# An antibody Fv against a Eubacteriales helix-turn-helix protein

The target, a helix-turn-helix domain-containing protein from Eubacteriales (possibly one domain of it): MNKYTPPDFETIQKANAGDFAAMQKLLAHYNAYIMFFATHNGVVNYVYAEEIKARLMKAVLKFDIDR

The starting Fv, with its heavy (HC) and light (LC) variable domains: VH: QVQLVQSGAEVKKPGSSVKVSCKASGGTLSNYLVGWVRQAPGQGLEWVGSVLPILDLANYARKFQGRVTITADKSSNIAYMELTSLRFEDTAVYYCARAREPSESSGSGSESSDMEVWGQGTTVTVSS VL: QSALTQPPSASGSPGQSVTISCTGTYNDVGSFDYVSWYQQHAGKVPKLMIFEVSKRPSGVPDRFSGSKSGNTASLTVSGLQAEDEADYYCSSLGSGPGSIVFGGGTKLTVL

Folding the sequences together gives this model.
């Protein structure tokens, strides 16, 4: 079993419904990807990182789980 | 077990375009970093670009800026790379790859850029 | 071109150890633990062997190890076997946002 457990469907559902703790778990899970896009020449652009986080939160809130 | 299956070989003329597809089965693409890497005959690996489908966020190597578009269709589980204004030097095998799942033990971007699952490659030949 | 420098070739006899270097700059190899190593047998797709400088994916033998000192990462293959004959590529975070760079590759020959 993987030591790290990715966010499950329940966590996604809660974040989609606006649950703050669930959203923070999703942001933490994807932080490595966020930093991948925000890092330029060995330096993190934290303003851009926050913009990417905001886009992720918006995407999760707009996701139609039930179709 | 996730597998990536790419579209078939292409023979193209200079100045034309090619669009290569990469379909995942046994897993998803939408929440993973998907990269495209090419290899010219007898040469090494060269990064072309990446996409994170859930955000529609893509980035490209400087040499391909303006000529490449990398996209994903989240519902069909297919990623695409389109390369335009083809030159003879674009002759290569083009691979799609899916990065490792992010881990709590790291906050760095390099973990997410580690290409774990690779497609079989698509040969693109540019000739007159 | 490639920002990461590898020797074009390396060789060793069965049972020996071989180390392949990958030299970059502070901004790619030195500053963060972004280095990965890929193995590619002739005619095959690349396989991830090492990530985060020194970590092995499940299924990779522990005779493959990685390390870093300053701006140089190293892949060491101990207990060299015939099937280790392949091309080896390092990679790291590139200079632009959301970019990756590869080394030029090293052909490892088992004598």
């Amino acid at each position: 079993m993987n030591k790290y457990t990715p966010p499950d469907f329940e966590t996604i559902q809660k974040a989609n419904a606006g649950d703050f703790a669930a959203m923070q778990k999703l942001l933490a899970h994807y932080n490595a990807y966020i930093m991948f896009f925000a890092t330029h020449n060995g330096v993190v652009n934290y303003v851009y990182a926050e913009e990417i986080k905001a886009r992720l939160m918006k995407a999760v809130l707009k996701f139609d789980i039930d179709r | 077990q996730v597998q990536l299956v790419q579209s078939g070989a292409e023979v193209k003329k200079p100045g034309s375009s090619v669009k290569v597809s990469c379909k995942a089965s046994g897993g998803t693409l939408s929440n993973y970093l998907v990269g495209w890497v090419r290899q010219a005959p007898g040469q090494g690996l060269e990064w072309v670009g990446s996409v994170l489908p859930i955000l529609d966020l893509a980035n490209y190597a400087r040499k391909f800026q303006g000529r490449v578009t990398i996209t994903a269709d989240k519902s069909s589980n297919i990623a695409y790379m389109e390369l335009t204004s083809l030159r003879f030097e674009d002759t290569a095998v083009y691979y799609c790859a899916r990065a490792r799942e992010p881990s709590e033990s790291s906050g760095s971007g390099s973990e997410s850029s580690d290409m774990e699952v690779w497609g079989q490659g698509t040969t693109v030949t540019v000739s007159s | 071109q490639s920002a990461l420098t590898q020797p074009p070739s390396a060789s060793g006899s069965p049972g020996q150890s071989v180390t392949i270097s990958c030299t970059g700059t502070y901004n790619d190899v030195g500053s963060f633990d972004y280095v990965s190593w890929y193995q590619q047998h002739a005619g095959k797709v690349p396989k991830l062997m090492i990530f985060e400088v020194s970590k092995r994916p499940s299924g990779v033998p522990d005779r493959f190890s990685g390390s870093k000192s300053g701006n140089t990462a190293s892949l060491t293959v101990s207990g060299l076997q015939a099937e280790d004959e392949a091309d080896y590529y390092c990679s790291s975070l590139g200079s632009g946002p959301g970019s990756i760079v590869f080394g030029g590759g090293t052909k490892l020959t088992v004598l």

The site centred on a helical stretch bearing target H29, Y30, Y33, F36 and F37. It was flanked by helical I52, R55 and L56, by the loop from T39 to G42, and by Y4 and P6 near the N-terminus. Numbering is sequential along each chain, and residues without an HC or LC label belong to the target.

All structures were computed, and every effect on binding reflects how a prediction model scored the interface, not a measurement. Each mutant was built on the working design, the best so far, and compared with it.

## The aromatic face and its borders

The first mutant combined HC L52I and HC S112H. The leucine had packed on Y33 and F37, and the serine on Y33. It scored below the working design and yielded no reliable pose. Branching nearer the backbone or a bulky imidazole could have disturbed the fit around Y33, but the two effects could not be separated.

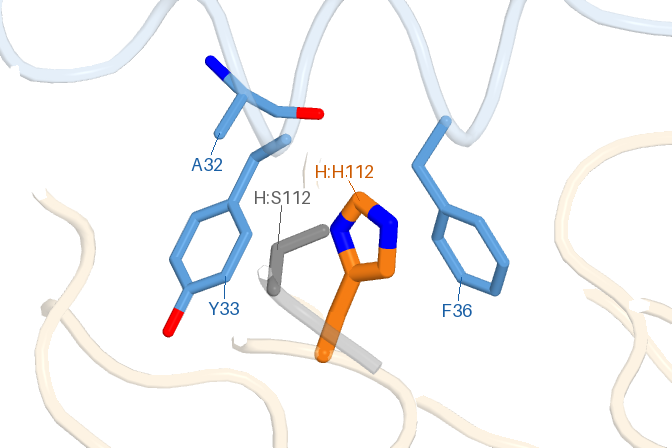
HC S112H beside target A32, Y33 and F36, with the old side chain gray, the new one orange and target residues blue. These views use one predicted model apiece and draw its polar contacts as dashes; the text goes by what most predictions agree on, which may be fewer bonds.

HC Y32E replaced a tyrosine that grazed Y33, while LC L93I replaced a leucine lying against F36 and T39. This mutant scored about level and was set aside. HC E32 hydrogen-bonded to H29 and Y33, but LC I93 only brushed F36, and HC R100 lost its backbone hydrogen bond to Y33. The polar gains may have been offset by losses elsewhere.

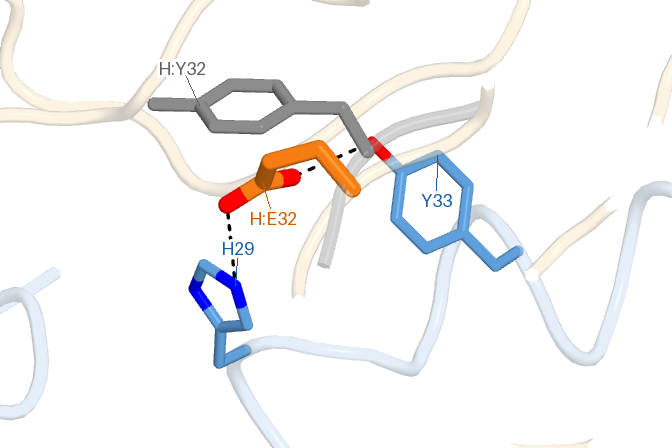
HC Y32E with target H29 and Y33.

HC L33W was paired with HC L52N. HC L33 had made a backbone hydrogen bond to Y33 and packed on Y33, F36 and F37, while HC L52 shared Y33 and F37. By the score the pair was far inferior, and the model could not place it with confidence. The indole may have crowded the target's rings, or the polar amide may have been a poor substitute for leucine against them.

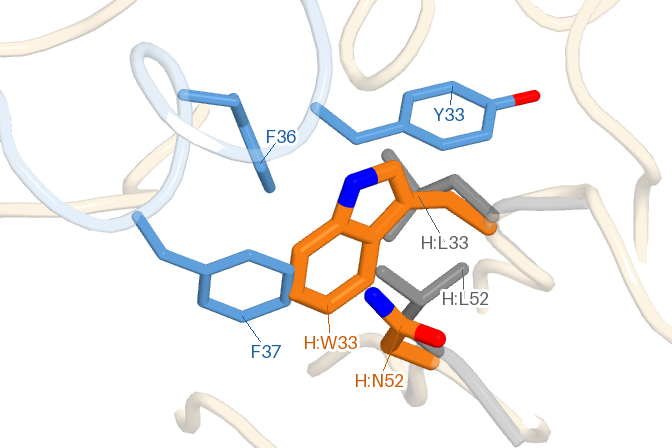
HC L33W and HC L52N, laid onto the earlier design's pose, with target Y33, F36 and F37.

HC E104F altered a glutamate that rested on Y4. The mutant scored below the working design, with no dependable pose to explain why. Phenylalanine can stack on tyrosine, but this peripheral position may have been better served by a flexible, water-compatible side chain.

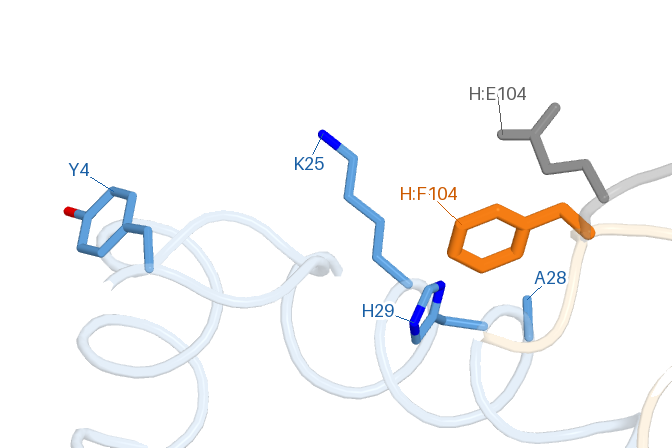
HC E104F with target Y4, K25, A28 and H29.

Next came HC G107S, at a glycine that skimmed N31, A32 and M35, and LC S31T, at a serine with no persistent target contact. The score was essentially unchanged, and neither was kept. HC S107 just reached N31 and LC T31 stayed clear, so these small changes probably lay too far out to matter.

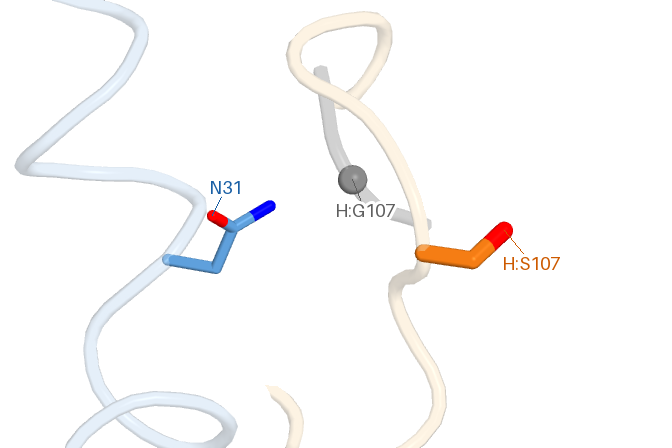
HC G107S with target N31.

## Around R55, L56 and the central rings

HC L55Y accompanied LC I100V. The leucine had packed on R55 and L56 and made a backbone hydrogen bond to R55; the isoleucine had packed on F36. The mutant scored far below the working design, and its placement was uncertain. A tyrosine too large for the space beside the helix was a plausible cause, although the shorter LC side chain could have contributed.

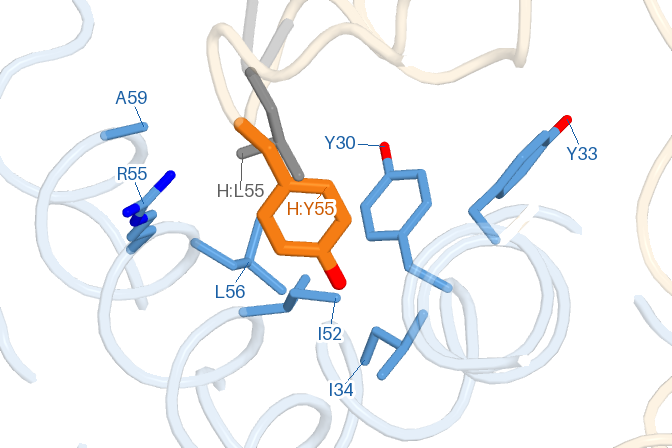
HC L55Y with target residues including I52, R55, L56 and A59.

HC L33V and HC L55V shortened two leucines, one lying on Y33, F36 and F37, the other on R55 and L56. This mutant was superior by the score and became the working design. HC V33 retained its packing on Y33 and F37 but gave up F36 and the backbone hydrogen bond, whereas HC V55 kept the leucine's contacts. HC I54 now packed on L56, and LC G98 gained a main-chain hydrogen bond with T39. Smaller hydrophobic groups may have let neighbouring residues settle against the target, though neither substitution was tested alone.

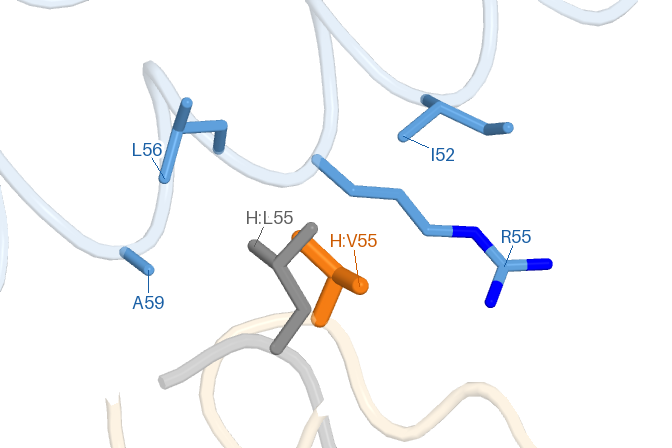
HC L55V with target I52, R55, L56 and A59.

HC P102W replaced a proline nestled against H29, Y30 and Y33. On its own, it scored far below the working design and left no credible pose. Proline is compact and restrains the backbone, so tryptophan probably overfilled the niche, altered the shape of CDR-H3, or both.

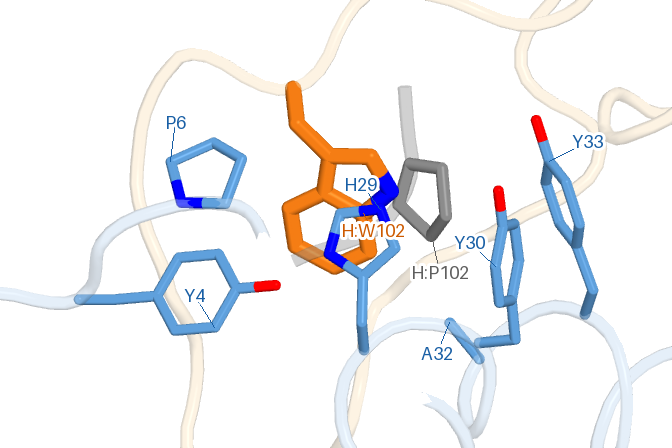
HC P102W, laid onto the earlier design's pose, with target residues including H29, Y30 and Y33.

## The light chain edge and CDR-H3

LC I100M changed the isoleucine lying on F36. The result was a near tie, and isoleucine stayed. The methionine made no lasting contact, and LC G98 lost its main-chain hydrogen bond with F36. These contacts were apparently dispensable in this setting.

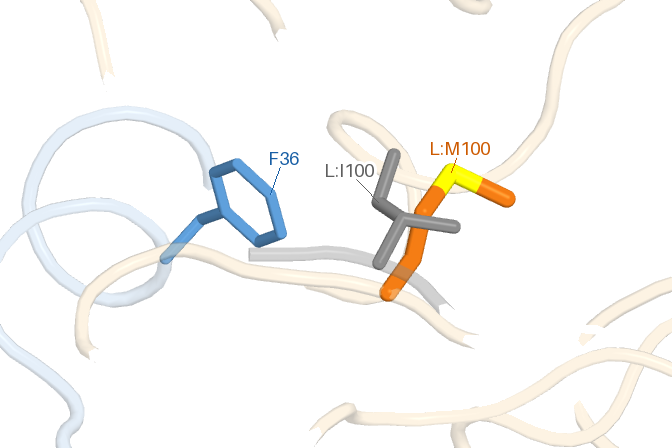
LC I100M with target F36.

HC L52Q, at the leucine on Y33 and F37, was combined with LC P97M, at a proline on H40. The score fell far below that of the working design, and no trustworthy pose emerged. A polar amide against aromatic rings or a loosened CDR-L3 could have been responsible. Every mutant that replaced HC L52 had scored lower, but each carried a second substitution.

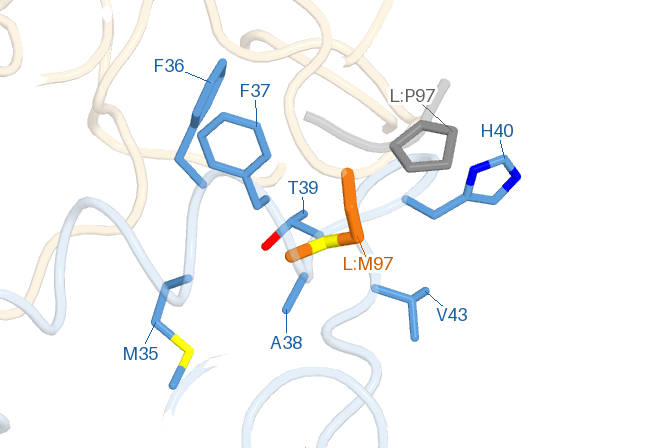
LC P97M, laid onto the earlier design's pose, with target residues including F36, F37, T39 and H40.

HC P102W returned with HC S112L, replacing the proline on H29, Y30 and Y33 and the serine on Y33. This mutant was far inferior by the score and lacked a convincing pose. Tryptophan alone had caused a large drop, so little could be learned about the leucine except that it offered no rescue.

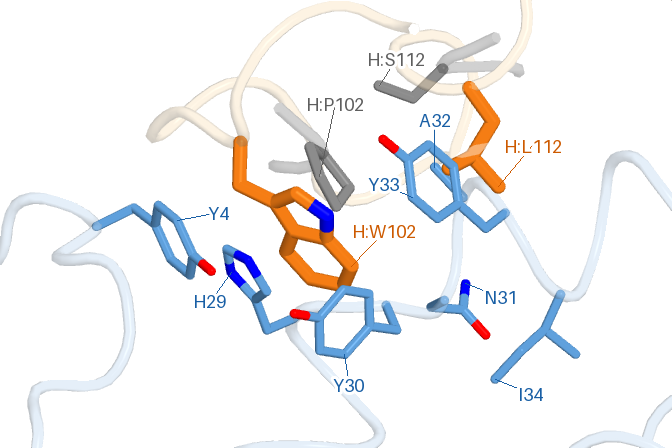
HC P102W and HC S112L, laid onto the earlier design's pose, with target residues including H29, Y30, A32 and Y33.

HC D56W and LC N27Y put aromatic rings in place of an aspartate that grazed R55 and an asparagine that packed on N41. The mutant scored on a par with the working design and was not adopted. The new rings only brushed those same partners; HC V33 gained packing on F36, and LC G98 lost its hydrogen bond with T39. Bulk seemed to be tolerated at these edges because it hardly engaged the target.

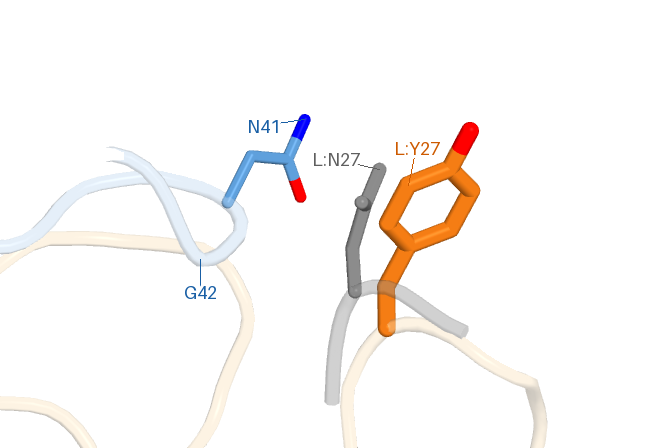
LC N27Y with target N41 and G42.

HC E111Y was made together with LC S95R. The glutamate had lightly touched A32 and F36, while the serine had formed backbone hydrogen bonds with H40 and N41. The mutant scored above the working design and replaced it. HC Y111 packed on M35, and LC R95 kept only the bond to H40. Exchanging a carboxylate for a ring beside nonpolar residues was a plausible source of the gain, but the arginine, or the pair's more positive charge, might also have helped.

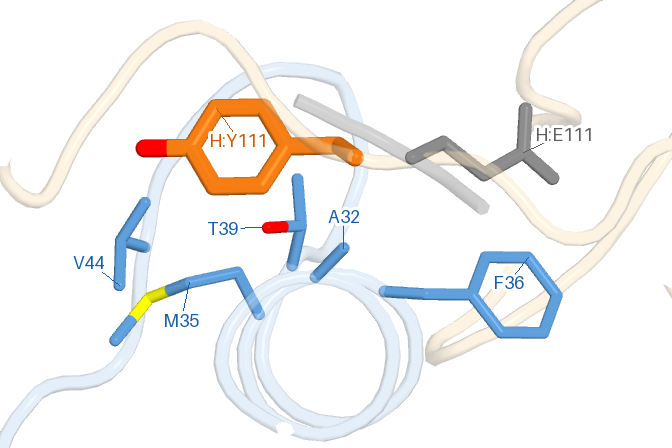
HC E111Y with target A32, M35, F36, T39 and V44.

## The surfaces around F36 and F37

HC L57K changed a leucine that packed on F37, Y48 and I52, and LC G96F a glycine at the fringe of T39 and H40. By the score, this mutant was inferior. The lysine held on to F37 alone, and the phenylalanine found no stable partner. A charged residue probably suited that hydrophobic patch poorly, especially near the like-charged R55, although losing the flexible glycine may also have had a cost.

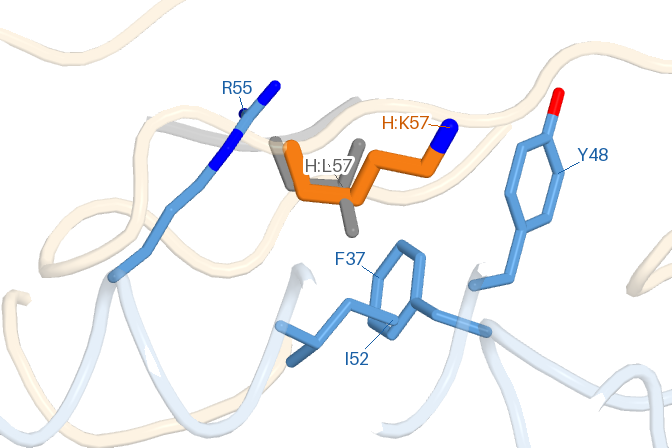
HC L57K with target F37, Y48, I52 and R55.

HC V33L restored leucine at the position facing Y33 and F37, while HC S103D replaced a serine that skimmed Y4 and H29. The score barely moved, and the working design stood. HC L33 added packing on F36, and HC D103 grazed only Y4. Elsewhere, HC L57 traded Y48 for R55, HC I54 left A59, and HC E104 left A28. Either aliphatic residue thus seemed acceptable at HC 33.

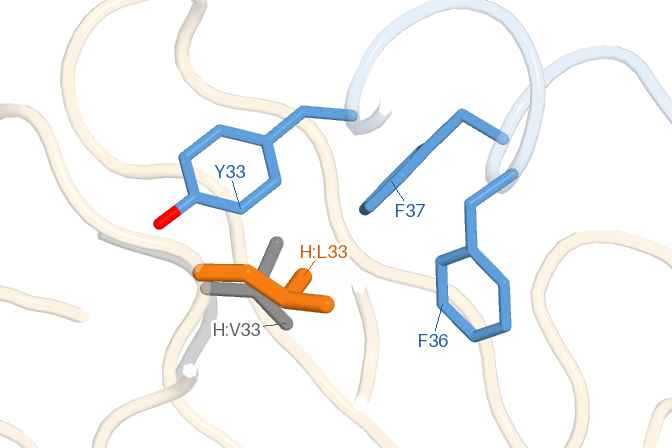
HC V33L with target Y33, F36 and F37.

HC N59I, at an asparagine on F37, was tested with HC P102Y, at the proline among H29, Y30 and Y33. The pair scored far below the working design, and the model settled on no firm pose. The result resembled those with tryptophan and suggested that HC 102 did not accommodate a large aromatic ring, though the isoleucine's share remained unknown.

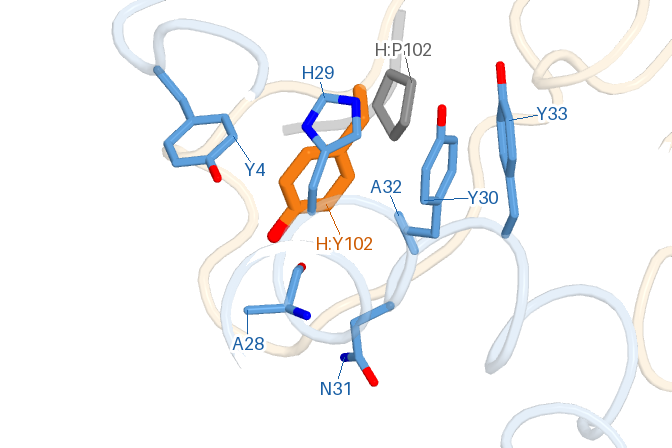
HC P102Y, laid onto the earlier design's pose, with target residues including H29, Y30 and Y33.

HC S113V replaced a serine that lay against F36. This single substitution scored above the working design and was carried forward. The valine packed on both Y33 and F36. HC V33 also gained F36, LC L93 gained T39 and LC P97 gained F37, while hydrogen bonds from LC R95 to H40 and LC G98 to T39 disappeared, as did the packing of HC E104 on A28. A small hydrocarbon group probably complemented the two rings better than a hydroxyl had.

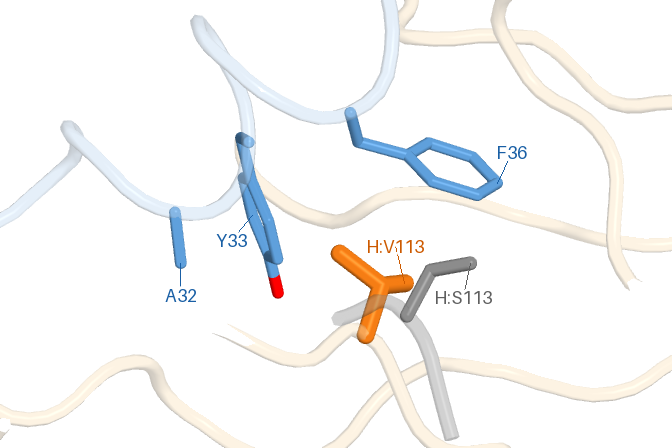
HC S113V with target A32, Y33 and F36.

## The assembled interface

The HC S113V mutant was the best design overall, also carrying HC L33V, HC L55V, HC E111Y and LC S95R. It scored far above the starting Fv, and its interface was predicted with moderate confidence.

Its sequence was: VH: QVQLVQSGAEVKKPGSSVKVSCKASGGTLSNYVVGWVRQAPGQGLEWVGSVLPIVDLANYARKFQGRVTITADKSSNIAYMELTSLRFEDTAVYYCARAREPSESSGSGSYSVDMEVWGQGTTVTVSS VL: QSALTQPPSASGSPGQSVTISCTGTYNDVGSFDYVSWYQQHAGKVPKLMIFEVSKRPSGVPDRFSGSKSGNTASLTVSGLQAEDEADYYCSSLGRGPGSIVFGGGTKLTVL

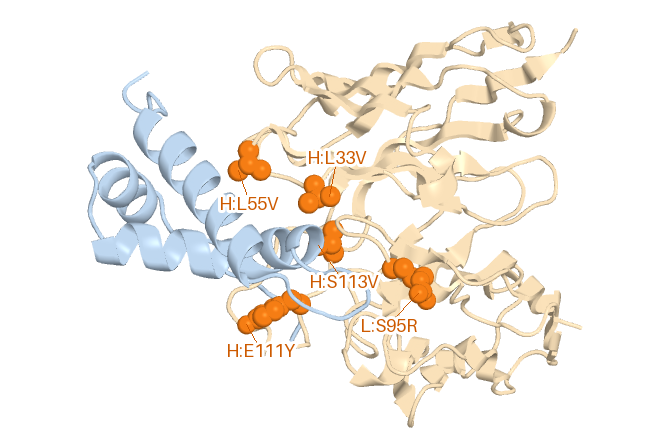
The final complex, with the target pale blue, the binder pale orange and side chains that differ from the start as orange spheres.

The predictions favored compact hydrophobic residues over Y33, F36 and F37: valine or leucine at HC 33, leucine at HC 52 and valine at HC 113. They also favored aliphatic residues at HC 54, 55 and 57 along I52, R55, L56 and A59, and proline at HC 102 against H29, Y30 and Y33. Tyrosine at HC 111, beside A32 in the final model, was favored together with LC R95. CDR-L3 held the adjoining edge through packing and main-chain hydrogen bonds to F36 and N41.

The clearest substitutions to avoid for predicted binding were tryptophan at HC 102 and phenylalanine at HC 104, each tested alone. Paired mutants also cautioned against large rings at HC 33 and 55, larger residues at HC 112, and polar or charged groups at HC 52 and 57. Overall, the predictions favored a close, modestly sized nonpolar fit to the aromatic face over added bulk at its rim.